The target is a bacterial GDP-mannose pyrophosphatase.

Target sequence: MIKKWDTISERTVGNFKIFDLSWIKRRNSDLNKEGEFVVLKSPQWVNIIPVTSEGNVVLIEQYRHGTDEITLEVPGGLVEKNENPRIAAQRECQEETGFAGNGEAELLGENIPNPAFLTNTCHSYVWFNCKKVSGQKLDRHEDINVIEVPLTEIKKMILEGRIKHSLVLTAFFFYFLKVENLTLPINK

Starting binder: MERLRKALNEVAEYFTEEEAAEIRKAIEDGDKKKIKKLLEEYGPGKGIRAEYAYSIAMYELNR

Predicted starting complex, target first:
């Protein structure tokens, strides 16, 4: 019943470093409606849950200009041009925390951060048997504090509202669903 | 102590009979260094559920 609108035209307003801002003119012929809509074009995002060989999760604290607050998150960032998302997640983890795991990070799931105006996806990973292998390598405007918390405390921290970032919550949602070994009905 | 025993039992469910027997003997002997060595050898790489149980057991062992 709901149908996609046709794209009539698009004009790029500008590049704002982490996204391009565009106006997209669209038409719904069934409703005889037309409008211009703001769309932010962003590269793919990744995040990653690093689990240490001692049973801790490596979290980061970071000031976020959008909400004007310090948030508790997992490592993550943008997928660079021509970069594999798993490689990007591992790179961001090591750059932001100095931790690296044994073997390849495992994909937990994908989400759409905000389909109302963002064009991108976020891929969430888990990386096991992490240990500190280097110092942090932060960008000029990054100030990231690294903390380790027991894996057993994560659910409580979520329930207490200490972890609020929606992409971080979604990463843990995928992780705990896989841990719970939920069996979906077959043929029902 | 009680938490550690519970965590070790949960991770052991993912081990072979031979692996679990070695760990149980180390538990009976009270040999934490041996338990840690065996978990490090046998625990990793058995899938997400096993890795979760392994992580909890390693945390409790190192407290």
């Amino acid at each position: 019943m709901i149908k996609k609108w046709d794209t009539i035209s698009e004009r790029t307003v500008g590049n704002f470093k982490i996204f391009d801002l565009s106006w997209i003119k669209r038409r719904n012929s069934d409703l005889n409606k037309e409008g211009e809509f703001v769309v932010l074009k962003s590269p793919q995002w990744v995040n990653i849950i690093p689990v240490t060989s001692e049973g801790n999760v490596v979290l980061i604290e970071q000031y976020r200009h959008g909400t004007d607050e310090i948030t508790l998150e997992v490592p993550g960032g943008l997928v660079e041009k021509n970069e594999n998302p798993r490689i990007a997640a591992q790179r961001e983890c090591q750059e932001e925390t100095g931790f690296a795991g044994n073997g390849e990070a495992e994909l937990l799931g994908e989400n759409i951060p905000n389909p109302a105006f963002l064009t991108n996806t976020c891929h969430s990973y888990v990386w096991f048997n992490c240990k500190k292998v280097s110092g942090q390598k932060l960008d000029r405007h990054e100030d990231i504090n690294v903390i380790e918390v027991p894996l057993t405390e994560i659910k409580k921290m979520i329930l207490e509202g200490r972890i609020k970032h929606s992409l971080v919550l979604t990463a843990f949602f995928f992780y705990f669903l896989k841990v719970e070994n939920l069996t979906l009905p077959i043929n029902k | 102590m009680e938490r550690l025993r519970k965590a070790l039992n949960e991770v052991a469910e993912y081990f072979t009979e031979e692996e679990a027997a070695e760990i149980r003997k180390a538990i009976e002997d009270g040999d934490k260094k041996k338990i840690k060595k065996l978990l490090e050898e046998y625990g990793p790489g058995k899938g997400i559920r096993a890795e979760y149980a392994y992580s909890i057991a390693m945390y409790e062992l190192n407290r």

All structures and changes in binding described here were predicted by computation, and none was measured.

The first variant was R49L, in helix 4 of the binder, where the arginine lay against the target's V179 and N181. It ranked worse than the starting design and could not be placed on the target with confidence. Leucine might suit a valine neighbour, but it lacks arginine's reach and polar tip, which may matter beside an asparagine.

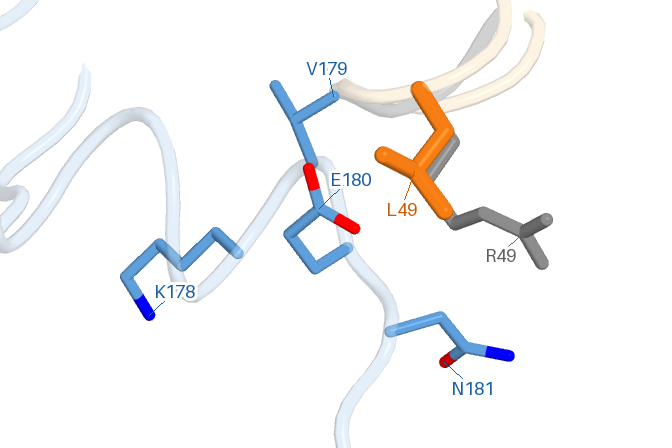
R49L laid onto the earlier pose near target K178, V179, E180 and N181, with the old side chain gray, the new one orange and target residues blue. Only one of the repeated predictions is pictured each time, with dashes for its possible hydrogen bonds; the description keeps to bonds found in a majority of the models.

E51P replaced a glutamate in the same helix that rested against the target's F128. The variant was a poorer predicted binder, with no reliable pose. Proline cannot donate a backbone hydrogen bond, so it probably disturbed the helix as well as removing the side chain that met the aromatic ring.

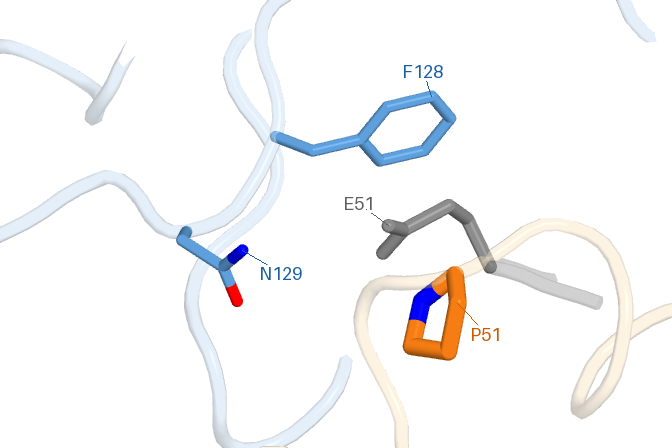
E51P with target F128 and N129.

E28D shortened a glutamate in binder helix 2 that had no consistent contact with the target. It came out behind in the prediction, and its placement was uncertain. The contacts did not explain this, although aspartate is generally less favorable in a helix than glutamate.

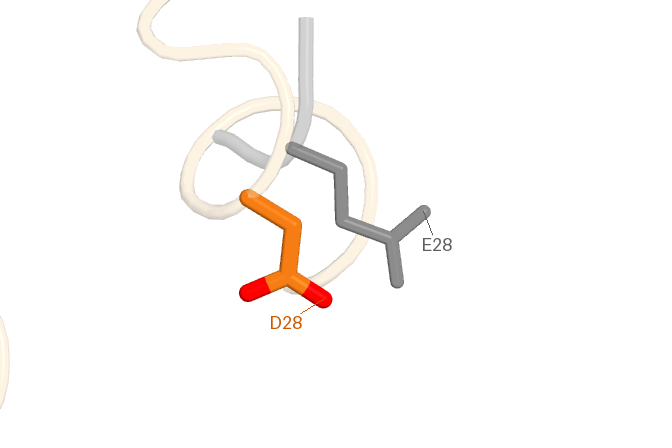
E28D, with no target residue close enough to show.

R49S returned to the arginine beside the target's V179 and N181. This variant was predicted to bind more weakly and had no dependable pose. Serine is polar but very short, so together with leucine it suggested that neither polarity nor hydrophobicity alone could stand in for arginine's long side chain.

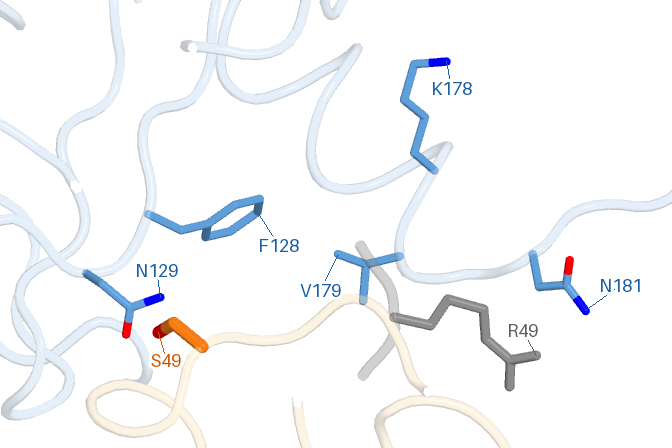
R49S laid onto the earlier pose, with target F128, N129, K178, V179 and N181.

Y59M changed a tyrosine near the end of binder helix 4 that leaned on the target's P150. The substitution was predicted to be damaging, and no clear binding arrangement emerged. A flexible methionine may have taken up room without offering the proline a flat ring to lie against. The starting design remained the incumbent.

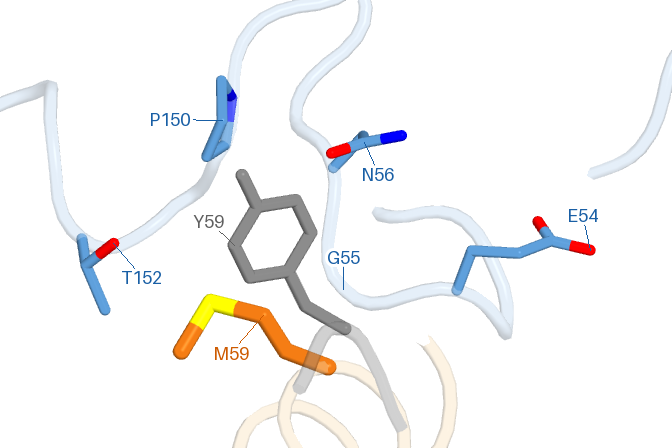
Y59M with target E54, G55, N56, P150 and T152.

Y54R altered a helix 4 tyrosine that only grazed the target's N129. It ranked better and became the incumbent. The new arginine formed a hydrogen bond to N129, and the binder's R49 gained one to the backbone of target K178. A flexible hydrogen bond donor probably suited this polar loop more than a stiff aromatic ring did.

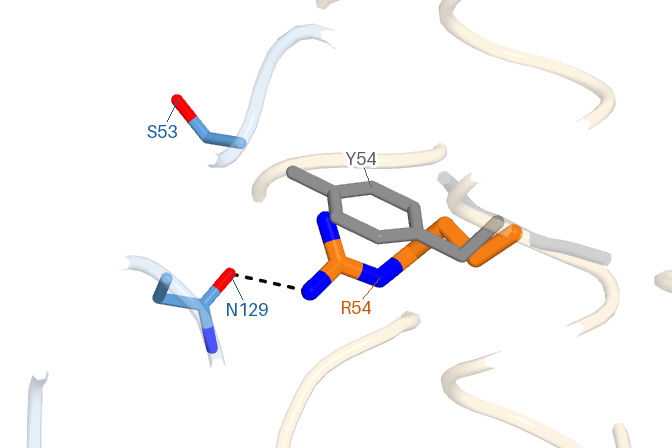
Y54R with target S53 and N129.

R49N was made on that new background, where R49 touched the target's V179 and N181 and hydrogen bonded to both N181 and the K178 backbone. The variant came out behind in the prediction, without a trustworthy pose. Asparagine can donate hydrogen bonds, but probably could not span the same distance. Like leucine and serine, it is also uncharged, so the need for length could not be separated from a need for charge.

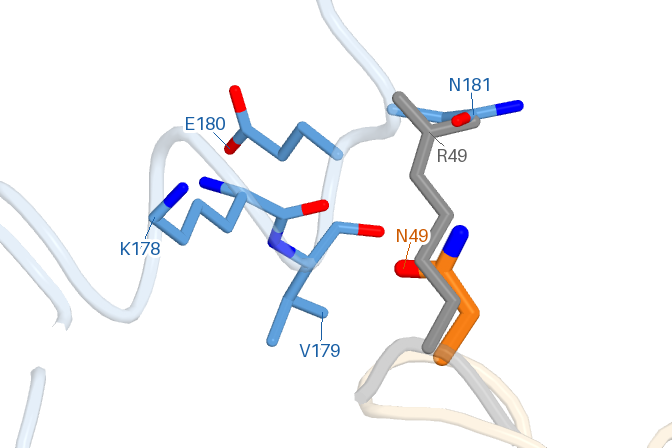
R49N with target K178, V179, E180 and N181.

Y59A cut the tyrosine lying on the target's P150 back to a methyl group. This was a better predicted binder, and it replaced the incumbent. The alanine sat against target G55, the binder's I56 added a contact with target L151, and the binder's N62 gained a hydrogen bond to the backbone of target E54. Removing bulk apparently let this end of the helix settle closer. Methionine would have freed much less space, though it was tried on an earlier background.

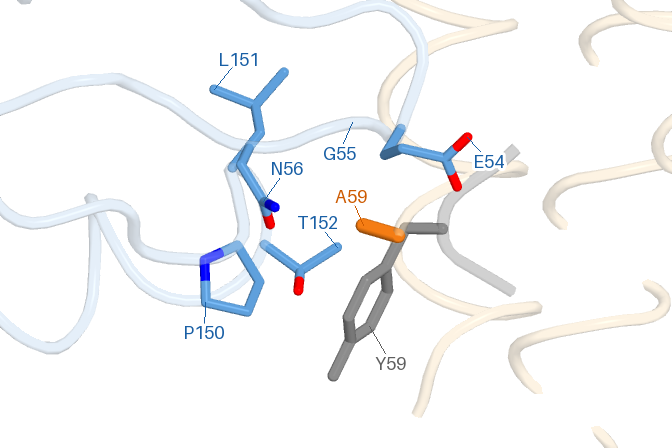
Y59A with target E54, G55, N56, P150, L151 and T152.

E41K reversed a charge in binder helix 3, at a position with no lasting target contact. The prediction was essentially unchanged, and the incumbent stayed. The lysine found no partner either, which probably explained why the sign of the charge mattered so little.

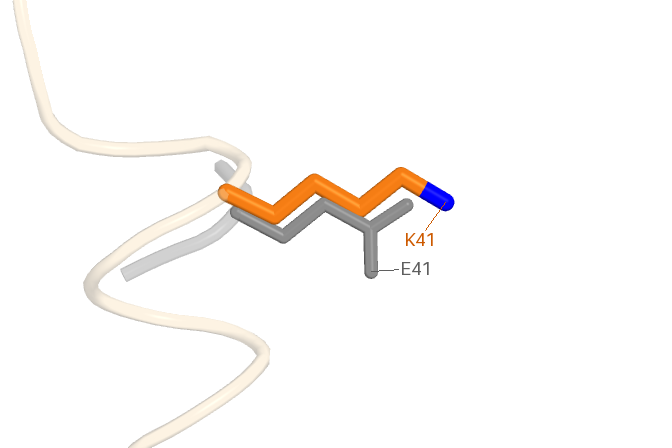
E41K, with no target residue near enough to draw.

E17K made the same exchange in binder helix 2, also at a glutamate that did not engage the target. It was predicted to be tolerated, with no gain, and was not kept. The lysine likewise stayed clear of the target, as would be expected of a side chain facing solvent.

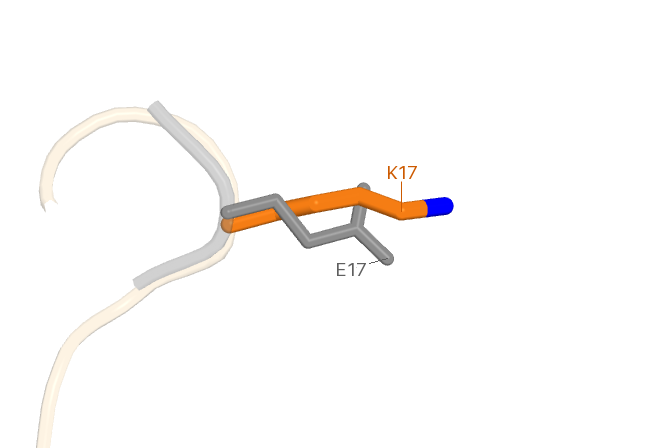
E17K, with no target residue in range.

Y52F removed the hydroxyl from a helix 4 tyrosine nestled among the target's L151, Y175, F176 and V179. The variant was predicted to bind far more weakly. The phenylalanine kept Y175 and V179 but left L151 and F176, meeting target L108, V126, F128, K178 and L182 instead. Around it, the binder's I48 lost target K178 and V179, and R49 lost its hydrogen bond to the K178 backbone. New contacts from binder E10, R49 and I56 to target T183, L182 and V179, respectively, did not compensate. The full tyrosine seemed to set how the helix was seated, although no hydrogen bond from its hydroxyl was identified.

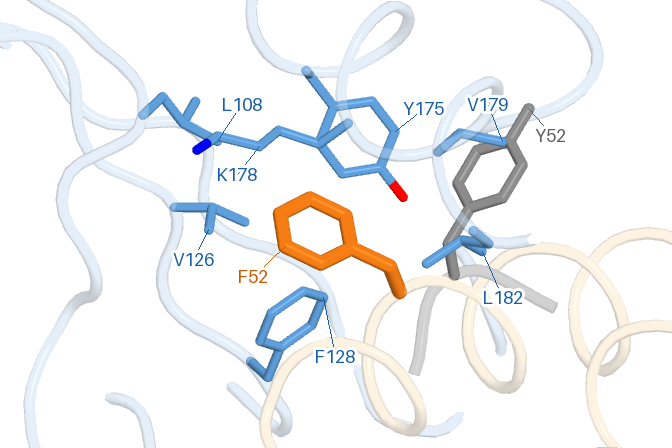
Y52F with target L108, V126, F128, Y175, K178, V179 and L182.

I56V trimmed a helix 4 isoleucine that touched the target's L151 and T152. It ranked about level with the incumbent and was not carried forward. Valine kept T152 and gave up L151, suggesting that this position's contact with the leucine contributed little.

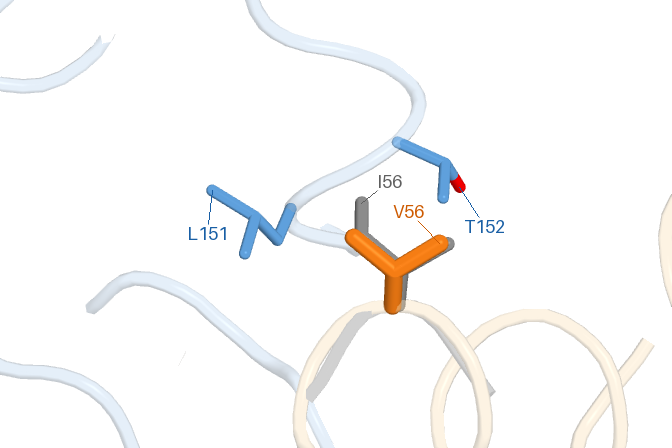
I56V with target L151 and T152.

E13K/K46Q/A50K changed binder helix 1, the loop before helix 4, and helix 4 itself. None of the original residues had a persistent target contact. The combination was predicted to be advantageous and became the incumbent. The new side chains had no persistent contacts in that model either, but the binder's Y14 now lay against target V179 and hydrogen bonded to its backbone. Binder E40 was no longer close to the like-charged target E54, while binder I48 lost its contact with V179. The benefit may have come from a small repositioning or from the more positive net charge, and it could not be assigned to any one substitution.

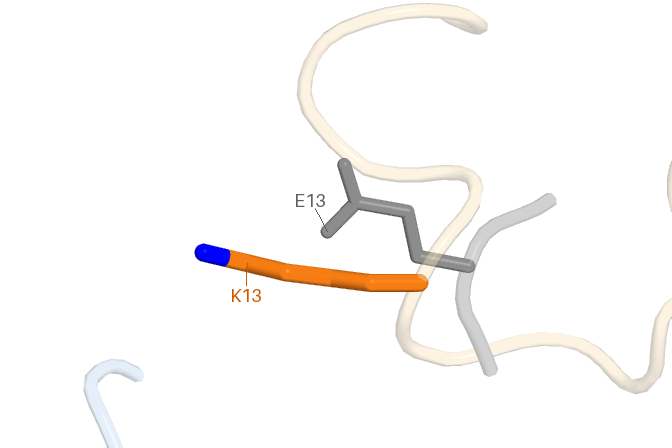
E13K, with the old binder laid onto the new pose and no target residue close enough to show.

Y52L put an aliphatic side chain in place of the tyrosine held by the target's L151, Y175, F176 and V179. It was a much poorer predicted binder, and the model could not settle on a pose. Taken with phenylalanine, this suggested that hydrophobicity was not enough here, and that the site favored tyrosine's whole shape, including its hydroxyl.

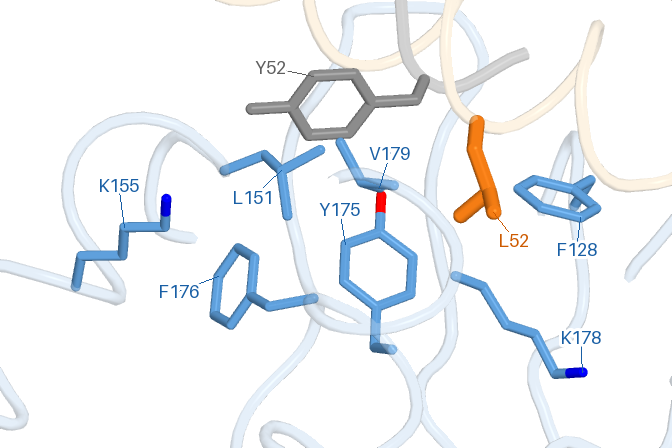
Y52L with target F128, L151, K155, Y175, F176, K178 and V179.

P44K replaced a proline in the binder loop before helix 4 that just brushed the target's N129. The variant came out ahead in the prediction and took over as the incumbent. The lysine made a fuller contact with N129, probably because its longer side chain could cross the gap. Releasing the proline's constraint on the loop may also have helped.

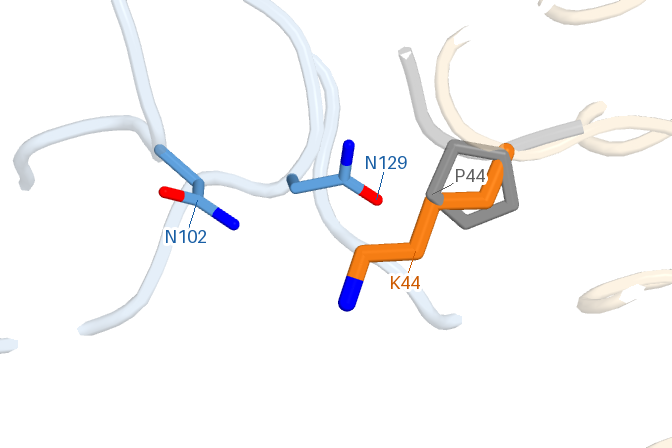
P44K with target N102 and N129.

F15L changed a phenylalanine in the loop after binder helix 1, with no regular target contact. It ranked worse. The leucine did not engage the target either, but neighbouring Y14 lost both its packing and its backbone hydrogen bond with target V179, and binder K44 lost target N129. Binder K36 gained a salt bridge to target E54 and R49 regained its bond to the K178 backbone, while binder E40 again approached the like-charged E54. The phenylalanine may have supported the binder's own fold in a way that held Y14 in position.

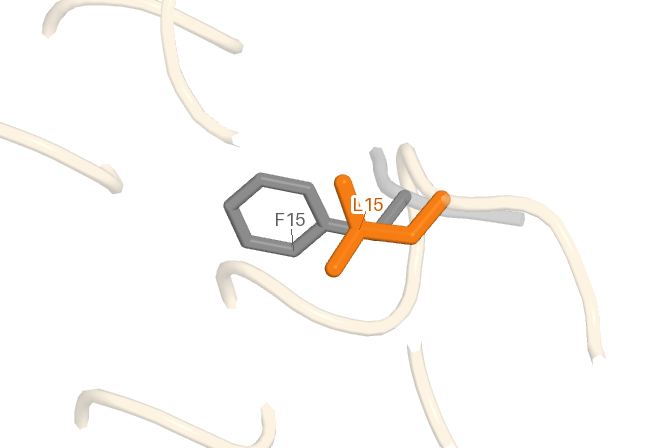
F15L, with the old binder laid onto the new pose and no target residue within drawing distance.

K37R exchanged one positive side chain for another in binder helix 3, where the lysine had no stable target contact. Predicted binding stayed about the same, so the incumbent was retained. The arginine also made no stable contact, consistent with a conservative change outside the interface.

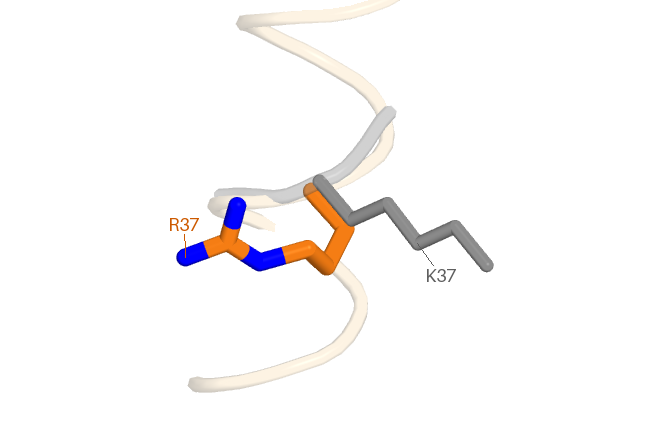
K37R, with no target residue close enough to appear.

The best design overall was therefore E13K/P44K/K46Q/A50K/Y54R/Y59A. It ranked far better than the starting binder, and its interface was predicted with confidence.

Final binder: MERLRKALNEVAKYFTEEEAAEIRKAIEDGDKKKIKKLLEEYGKGQGIRKEYARSIAMAELNR

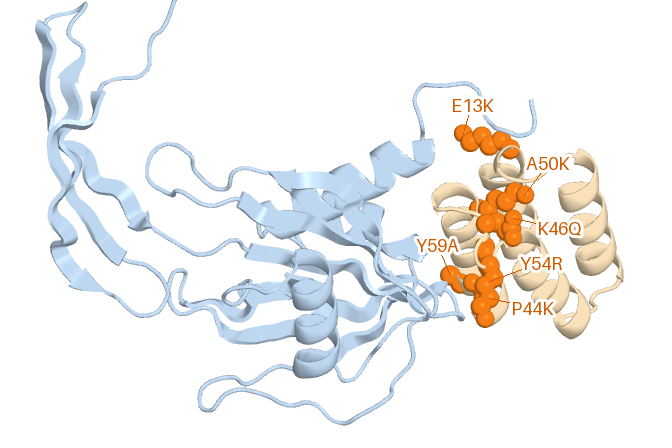
The final complex, with the target pale blue, the binder pale orange and the side chains that differ from the start as orange spheres.

The predictions favored a binder that laid helix 4 across the target's hydrophobic patch. The most sensitive position was binder Y52, against target L151, Y175, F176 and V179, where tyrosine was strongly preferred to phenylalanine or leucine. Binder I48 flanked it against target F128, Y175 and K178, although that position was never varied. Position 49, beside target V179, favored a long arginine over every shorter, neutral residue tried. Position 56, by target L151 and T152, accepted either isoleucine or valine, and position 59 did best with a small alanine against target G55 and P150.

Around that core, the predictions favored long polar side chains at the target's N129, which binder R54 and E51 hydrogen bonded and K44 touched. In the final model, binder Y14 held target V179 and K13 reached target P185. At the far end of helix 4, binder M58 and N62 met target E54, binder E60 touched target T152, and binder R63 formed a salt bridge with target E153. The individual value of these outer contacts was not tested.

The changes to avoid, on these predictions, were replacing Y52, shortening R49, keeping bulk at position 59 and putting proline into the binding helix. Charge reversals at the outlying binder positions 17 and 41 offered nothing, while F15L and E28D ranked worse, so a lack of target contact did not make a residue safe to change.